Designing a minibinder for a GNAT family acetyltransferase

The target is an acetyltransferase (GNAT) family protein from Thermodesulfobacteriota.

Target sequence: MNFDPSGSQPACQIILATLSEVDRAFSDLKRDMNPDFVHVFLDKMQRYATKPDRALFLARYQNVFIAFSTIIKSSPAPENSDKTTIQLFKNYASVTGLMVLPEFRNQGVASKIVERWEEWTYQNQLAGIWLVTRQMADWYQRCFHFSVHGSTIQHGVKKTILSKAL

Starting binder: MKEILEKLKELAEYLASHPDSDPEVLKKELFKFFEFLKDQGVKVKVSPDQTLSELLMILLDALDKLGIDIDTFIDMFDFEDQ

The predicted pose of the binder on its target:
């Protein structure tokens, strides 16, 4: 096996990226990106590496970037959210992306990234984390103790709204 | 400007929610938005021969030139490969 399935250290390092890492990280990660949208993903990585209200996390294994994730201090609540949800999420961080290269999945890389989400959220004085997911709601609940907050439908696609108070 | 932002939000939500759709279907939605931009007096050069990736690059450039904060657009793109 080429990877440690327990996610034991020091198999990869999670770093808070600056712009200086983005081009190499994009080059390493684009093989798992939809080629029709690679420019959108590159722009997203660049903006999350440079703006103060957000963060780009990168996972590095043996000088290769194998995962990235994006988090932002405040994002508008999902369309048609009630007033309670809108008010609650003003004080939450929002996760807007998580990608782990296929051969590194289910090896604890995402767990290390989730720890960095929580650390970053705490350090920024935010009360919790919310996200939407099309197909990974059970994984977030089972592995990381997120709770179902609700659901939304966007252009015929059902998504689950998850949250975790910290 | 408000109407441009509303239609952009609808486009972004559509594209981000249907990333695996036939690129030609997604291009049709982009052309609808580019026609709307042209109706608003925005000068854009697009053609049916361009790929979805090329059209998205043109869109991002056009939004930047309009002074639109493209963070709203790019933040709607969800990637969930863990």
């Amino acid at each position: 096996m080429n990877f440690d399935p327990s996610g034991s250290q020091p198999a990869c390092q999670i770093i808070l990226a600056t712009l200086s890492e983005v081009d190499r990280a994009f080059s390493d990660l684009k093989r798992d990106m939809n080629p029709d949208f690679v420019h959108v993903f590159l722009d997203k990585m660049q903006r999350y590496a440079t703006k103060p209200d957000r963060a780009l996390f990168l996972a590095r294994y043996q000088n290769v970037f194998i995962a990235f994730s994006t988090i932002i201090k405040s994002s508008p609540a999902p369309e048609n959210s009630d007033k309670t949800t809108i008010q609650l999420f003003k004080n939450y961080a929002s996760v807007t992306g998580l990608m782990v290269l296929p051969e590194f999945r289910n090896q604890g890389v995402a767990s290390k990234i989730v720890e960095r989400w929580e650390e970053w959220t705490y350090q920024n004085q935010l009360a919790g984390i919310w996200l939407v997911t099309r197909q990974m709601a059970d994984w977030y609940q089972r592995c990381f103790h997120f709770s179902v907050h609700g659901s939304t439908i966007q252009h015929g696609v059902k998504k689950t709204i998850l949250s975790k108070a910290l | 400007m408000k109407e441009i932002l509303e239609k952009l939000k609808e486009l972004a939500e559509y594209l981000a929610s249907h990333p695996d759709s036939d690129p030609e279907v997604l291009k049709k939605e982009l052309f609808k938005f580019f026609e709307f931009l042209k109706d608003q007096g925005v000068k854009v050069k697009v053609s049916p021969d361009q790929t979805l990736s090329e059209l998205l690059m043109i869109l991002l450039d056009a939004l930047d030139k309009l002074g639109i904060d493209i963070d709203t657009f790019i933040d709607m793109f969800d990637f969930e490969d863990q």

Nothing here was measured: every structure and every effect on binding is a computed prediction.

Trial 1. The substitution is S53D, in the binder's third helix, where serine rests against the target's D36. The modelled interaction gets stronger, and this design becomes the incumbent. D53 stays against D36, adds a backbone hydrogen bond to it, and hydrogen bonds to the target's H39 side chain and the backbone of V38 and H39. A carboxylate suits the exposed backbone amides at the start of a helix, which probably explains the gain.

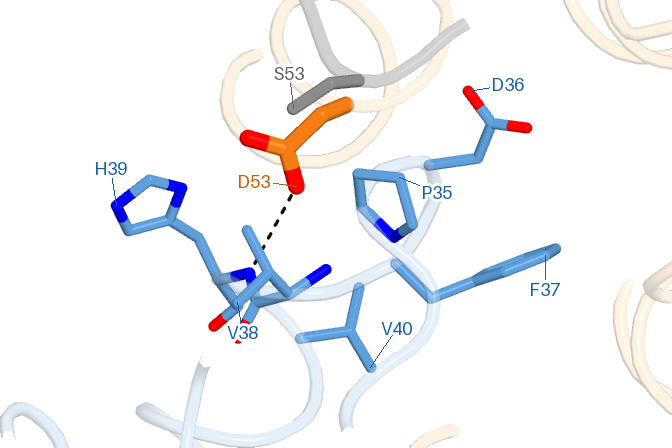
S53D near the target's D36, V38 and H39, with the old side chain gray, the new one orange and target residues blue. The close-ups each come from a single predicted structure, whose polar contacts are dashed; some don't hold up in repeat predictions, and the text doesn't count them.

Trial 2. F77M and D78K arrive together in the binder's tail. F77 packs against the target's F37 and V40 and hydrogen bonds to K44 through its backbone, while D78 forms a salt bridge with K44. The pair strengthens the modelled interaction, and both are carried forward. M77 preserves the phenylalanine's contacts, and K78 trades the salt bridge for a hydrogen bond to the target's V132 backbone. Flexible methionine may fit more easily, but neither substitution can be credited alone.

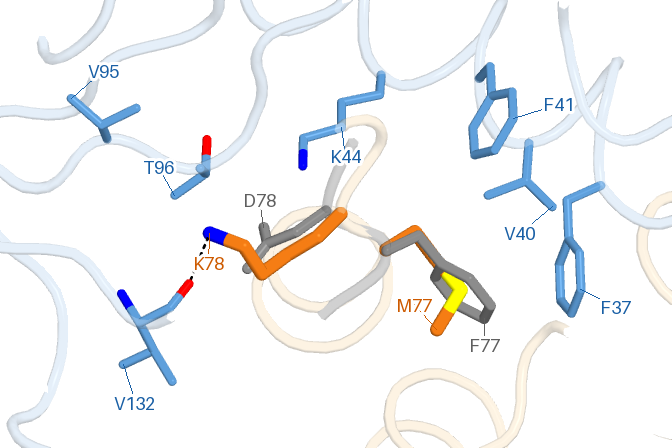
F77M and D78K among the target's F37, V40, K44 and V132.

Trial 3. L52V shortens a third-helix side chain that touches the target's D36 and F37. The modelled interaction is stronger, giving a new incumbent. V52 touches only D36, while the binder's L15 now meets F37. A smaller residue here may let the binder settle better around that ring.

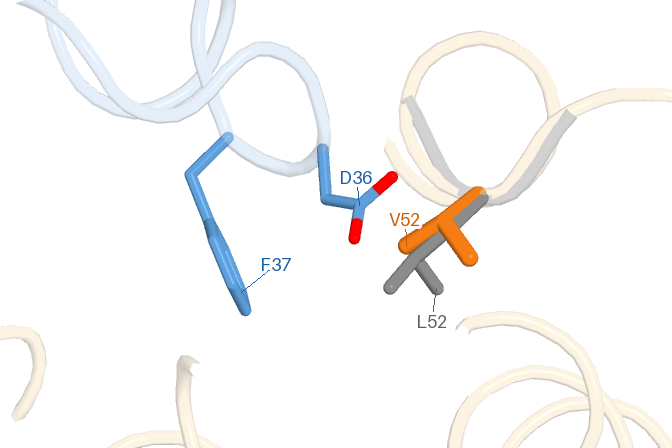
L52V beside the target's D36 and F37.

Trial 4. L15I alters the first-helix leucine that now lies against the target's F37. This weakens the modelled interaction, so leucine stays. I15 still reaches F37, but the binder's L26 loses touch with it. Isoleucine branches closer to the backbone and may disturb the packing around the ring.

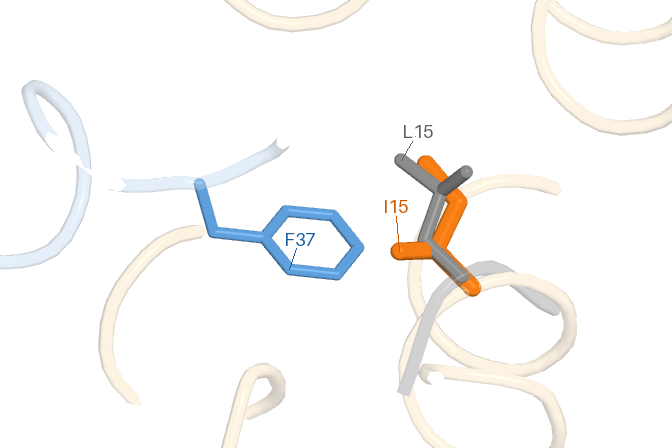
L15I next to the target's F37.

Trial 5. Y14F removes the hydroxyl from a first-helix tyrosine that leans on the target's H155. The modelled interaction is about the same, and the incumbent stands. F14 also leans on H155, suggesting that the hydroxyl adds little.

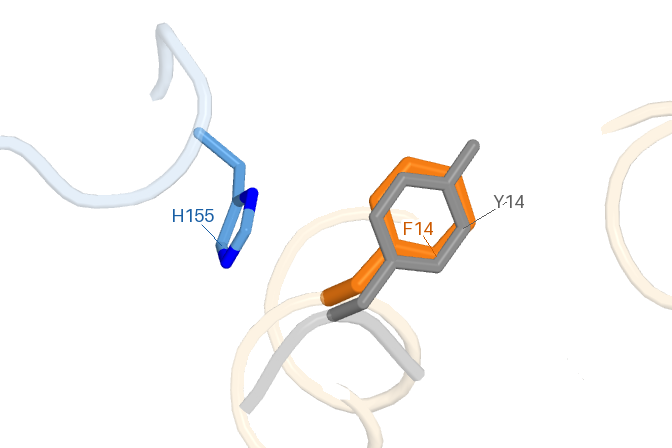
Y14F next to the target's H155.

Trial 6. P19I changes a binder loop residue that touches the target's R134 and hydrogen bonds to N34 through its backbone. Little changes in the modelled interaction, and proline is retained. I19 keeps the backbone bond and packs against the target's F37 instead, while the binder's D20 forms a salt bridge with R134. The rearranged contacts appear to be an even trade.

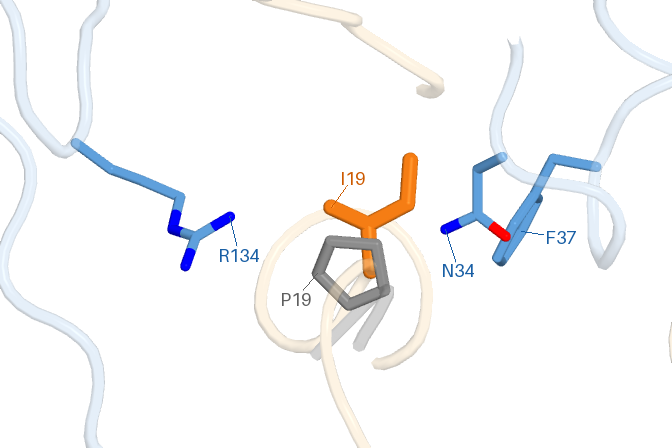
P19I with the target's N34, F37 and R134.

Trial 7. K78T replaces the tail lysine, which in the incumbent lies against the target's T96. The modelled interaction holds steady, and the substitution is not adopted. T78 touches the target's V40 and F41 and hydrogen bonds to K44, but the binder's L26 comes away from F37. Gains and losses may cancel.

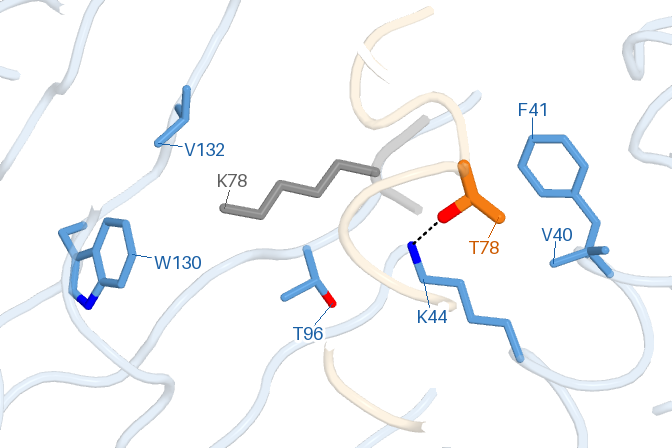
K78T among the target's V40, F41, K44 and T96.

Trial 8. V52H puts an imidazole ring where the binder's valine meets the target's D36. The modelled interaction becomes far weaker, and valine remains. The variant has no reliable predicted placement, so its contacts cannot be read. Since valine also outperforms leucine, crowding is a plausible cause.

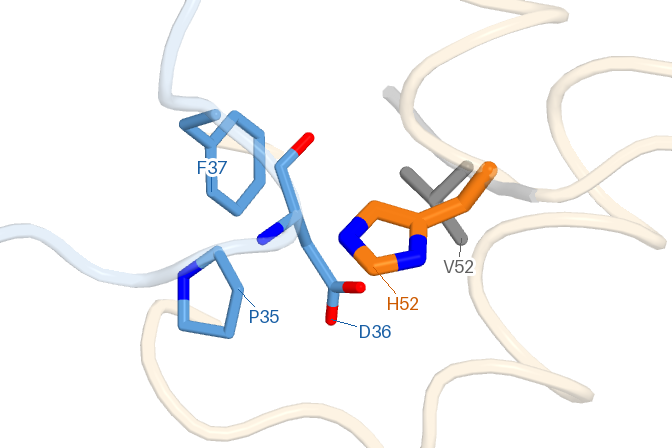
V52H, overlaid on the earlier design's pose, near the target's D36 and F37.

Trial 9. E80Q neutralizes a tail glutamate that hydrogen bonds to the target's T133 and the backbone of R134. The result is a weaker modelled interaction, and E80 is kept. Q80 loses those bonds and only grazes the target's L98 and Q135. This loop likely prefers a carboxylate, a better hydrogen bond acceptor than an amide.

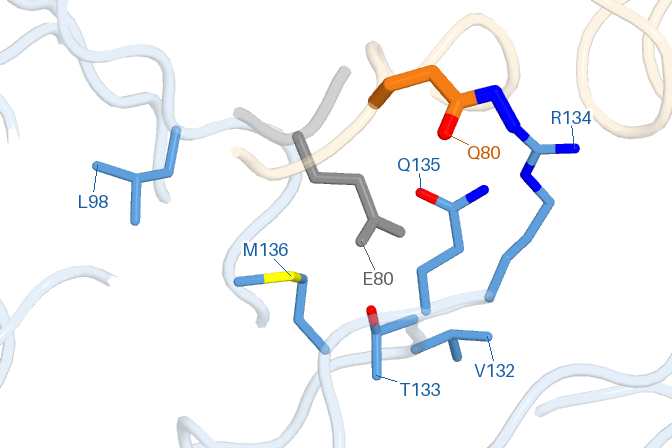
E80Q with the target's L98, T133, R134 and Q135.

Trial 10. D71S changes a fourth-helix aspartate that forms salt bridges with the target's R47, K51 and R54. The modelled interaction weakens sharply, leaving the incumbent in place. No dependable binding arrangement emerges. Short, neutral serine cannot balance that positive cluster, so the substitution probably removes an anchor.

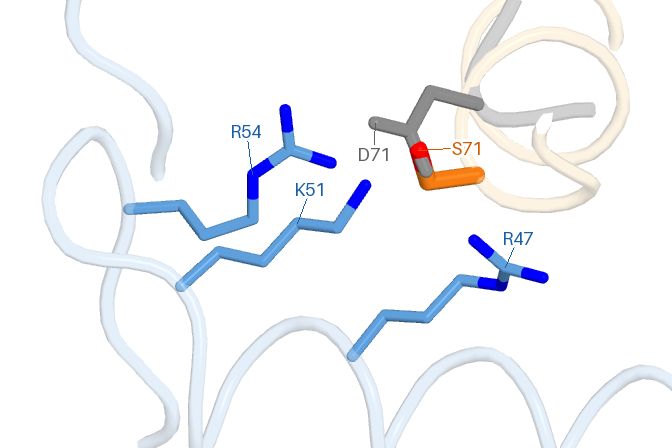
D71S, overlaid on the earlier design's pose, facing the target's R47, K51 and R54.

Trial 11. K78P swaps the binder's lysine, next to the target's T96, for rigid proline. It makes no real difference to the modelled interaction, and lysine stays. P78 merely brushes the target's K44 and T96, which suggests that the tail needs little from this side chain.

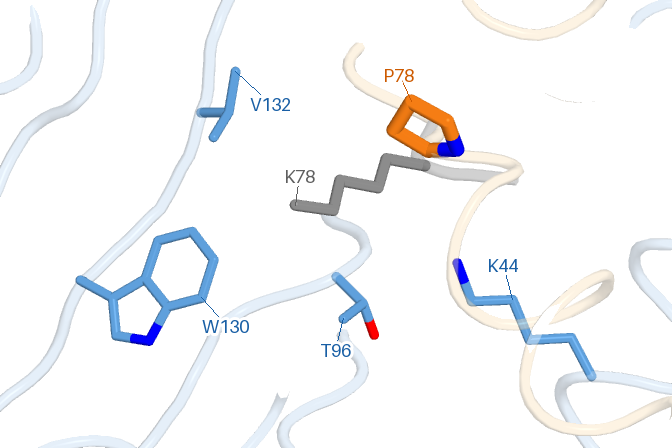
K78P near the target's K44 and T96.

Trial 12. D81Y replaces a tail aspartate whose backbone hydrogen bonds to that of the target's L98. The modelled interaction is essentially unchanged, so the incumbent carries on. Y81 keeps that bond and adds packing against the target's F41 and M99. The backbone pairing seems to matter more than the side chain.

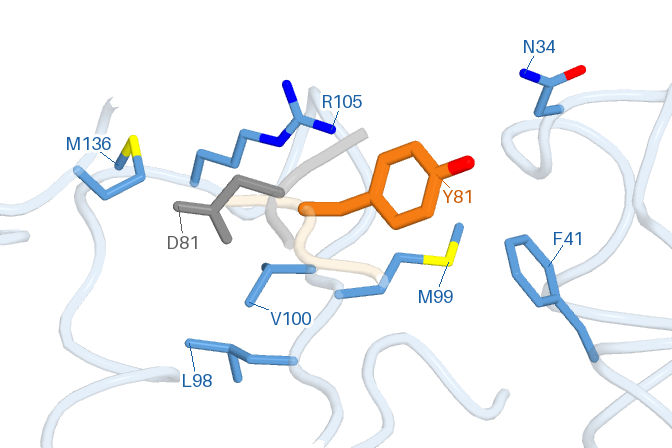
D81Y with the target's F41, L98 and M99.

Trial 13. K78E reverses the charge of the binder residue lying against the target's T96. The modelled interaction stays level, and the substitution is set aside. E78 touches T96 as lysine does. With threonine, proline and glutamate all tolerated, positive charge here is unlikely to explain the gain in trial 2.

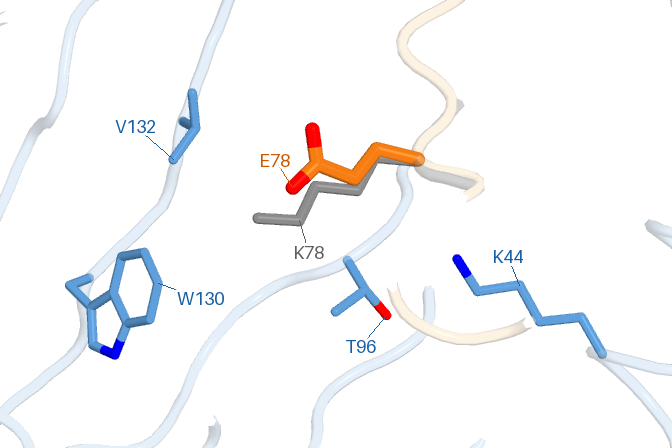
K78E near the target's K44 and T96.

Trial 14. L15K introduces a charge where the binder's leucine packs against the target's F37. A much weaker modelled interaction follows, and leucine is retained. K15 still touches F37, but the binder's Y14 and H18 lose their contacts with the target's H155, and its S17 loses a hydrogen bond to K159. Lysine probably suits this hydrophobic spot poorly and shifts the end of the first helix.

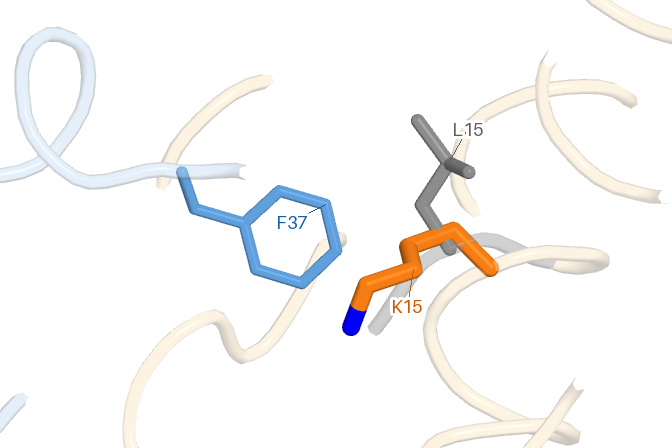
L15K next to the target's F37.

Trial 15. L15Q comes with I74L. The binder's L15 touches the target's F37, and I74, in the fourth helix, lies against the target's D43, K44 and R47. Together they leave the modelled interaction far weaker, and neither is kept. The variant cannot be placed on the target with any certainty. A polar residue faring poorly at 15 would fit the earlier trials, but I74L may also contribute.

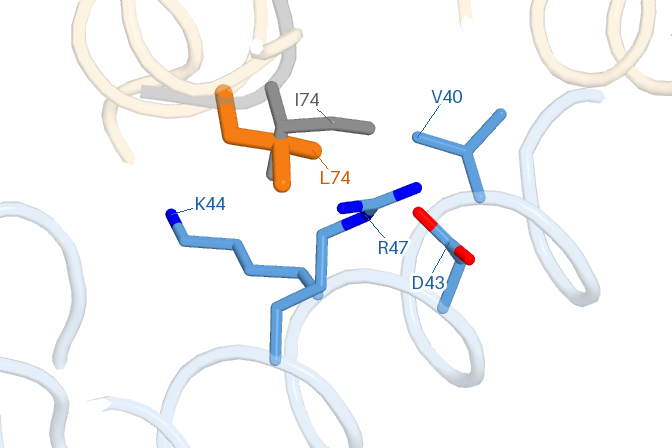
I74L among the target's V40, D43, K44 and R47.

Trial 16. Y14P places proline in the binder's first helix, where tyrosine meets the target's H155. The modelled interaction gets much weaker, so tyrosine stays. P14 still touches H155, and the contacts alone do not explain so large a drop. Proline lacks both an aromatic ring and the amide hydrogen a helix relies on, so it may distort this segment.

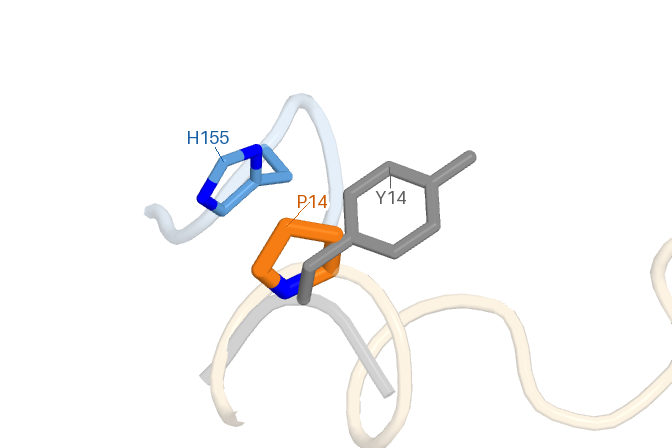
Y14P next to the target's H155.

The best design is the incumbent from trial 3, carrying L52V, S53D, F77M and D78K. Its modelled interaction is far stronger than the starting binder's, and its interface is predicted with confidence.

Final binder: MKEILEKLKELAEYLASHPDSDPEVLKKELFKFFEFLKDQGVKVKVSPDQTVDELLMILLDALDKLGIDIDTFIDMMKFEDQ

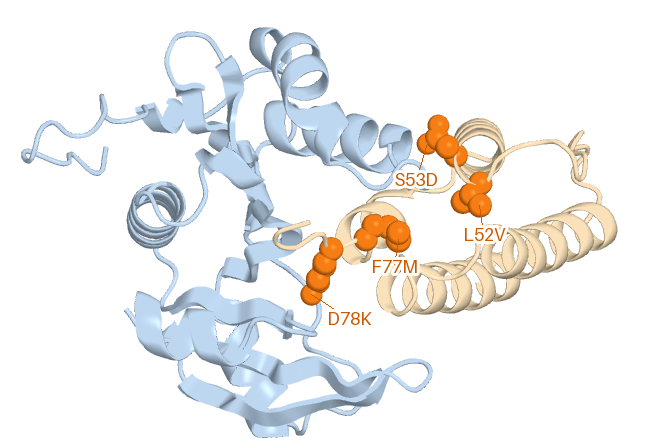
The final complex, with the target pale blue, the binder pale orange and side chains that differ from the start as orange spheres.

For this target, the predictions favor carboxylates at binder positions 53, 71 and 80. D53 meets the target's V38 and H39, D71 faces its R47, K51 and R54, and E80 bonds to its T133 and R134. They also favor hydrophobic packing around the target's F37, with leucine preferred at binder position 15 and L26, L56, M77 and F79 completing the patch, though those are not tested individually. Position 52 does best with compact valine, and position 14 with an aromatic ring against the target's H155.

Binder positions 19, 78 and 81 tolerate the substitutions tried, and the backbone bonds from 19 and 81 to the target's N34 and L98 persist. The predictions argue against neutralizing 71 or 80, adding bulk at 52, placing isoleucine or a charge at 15, and putting proline at 14.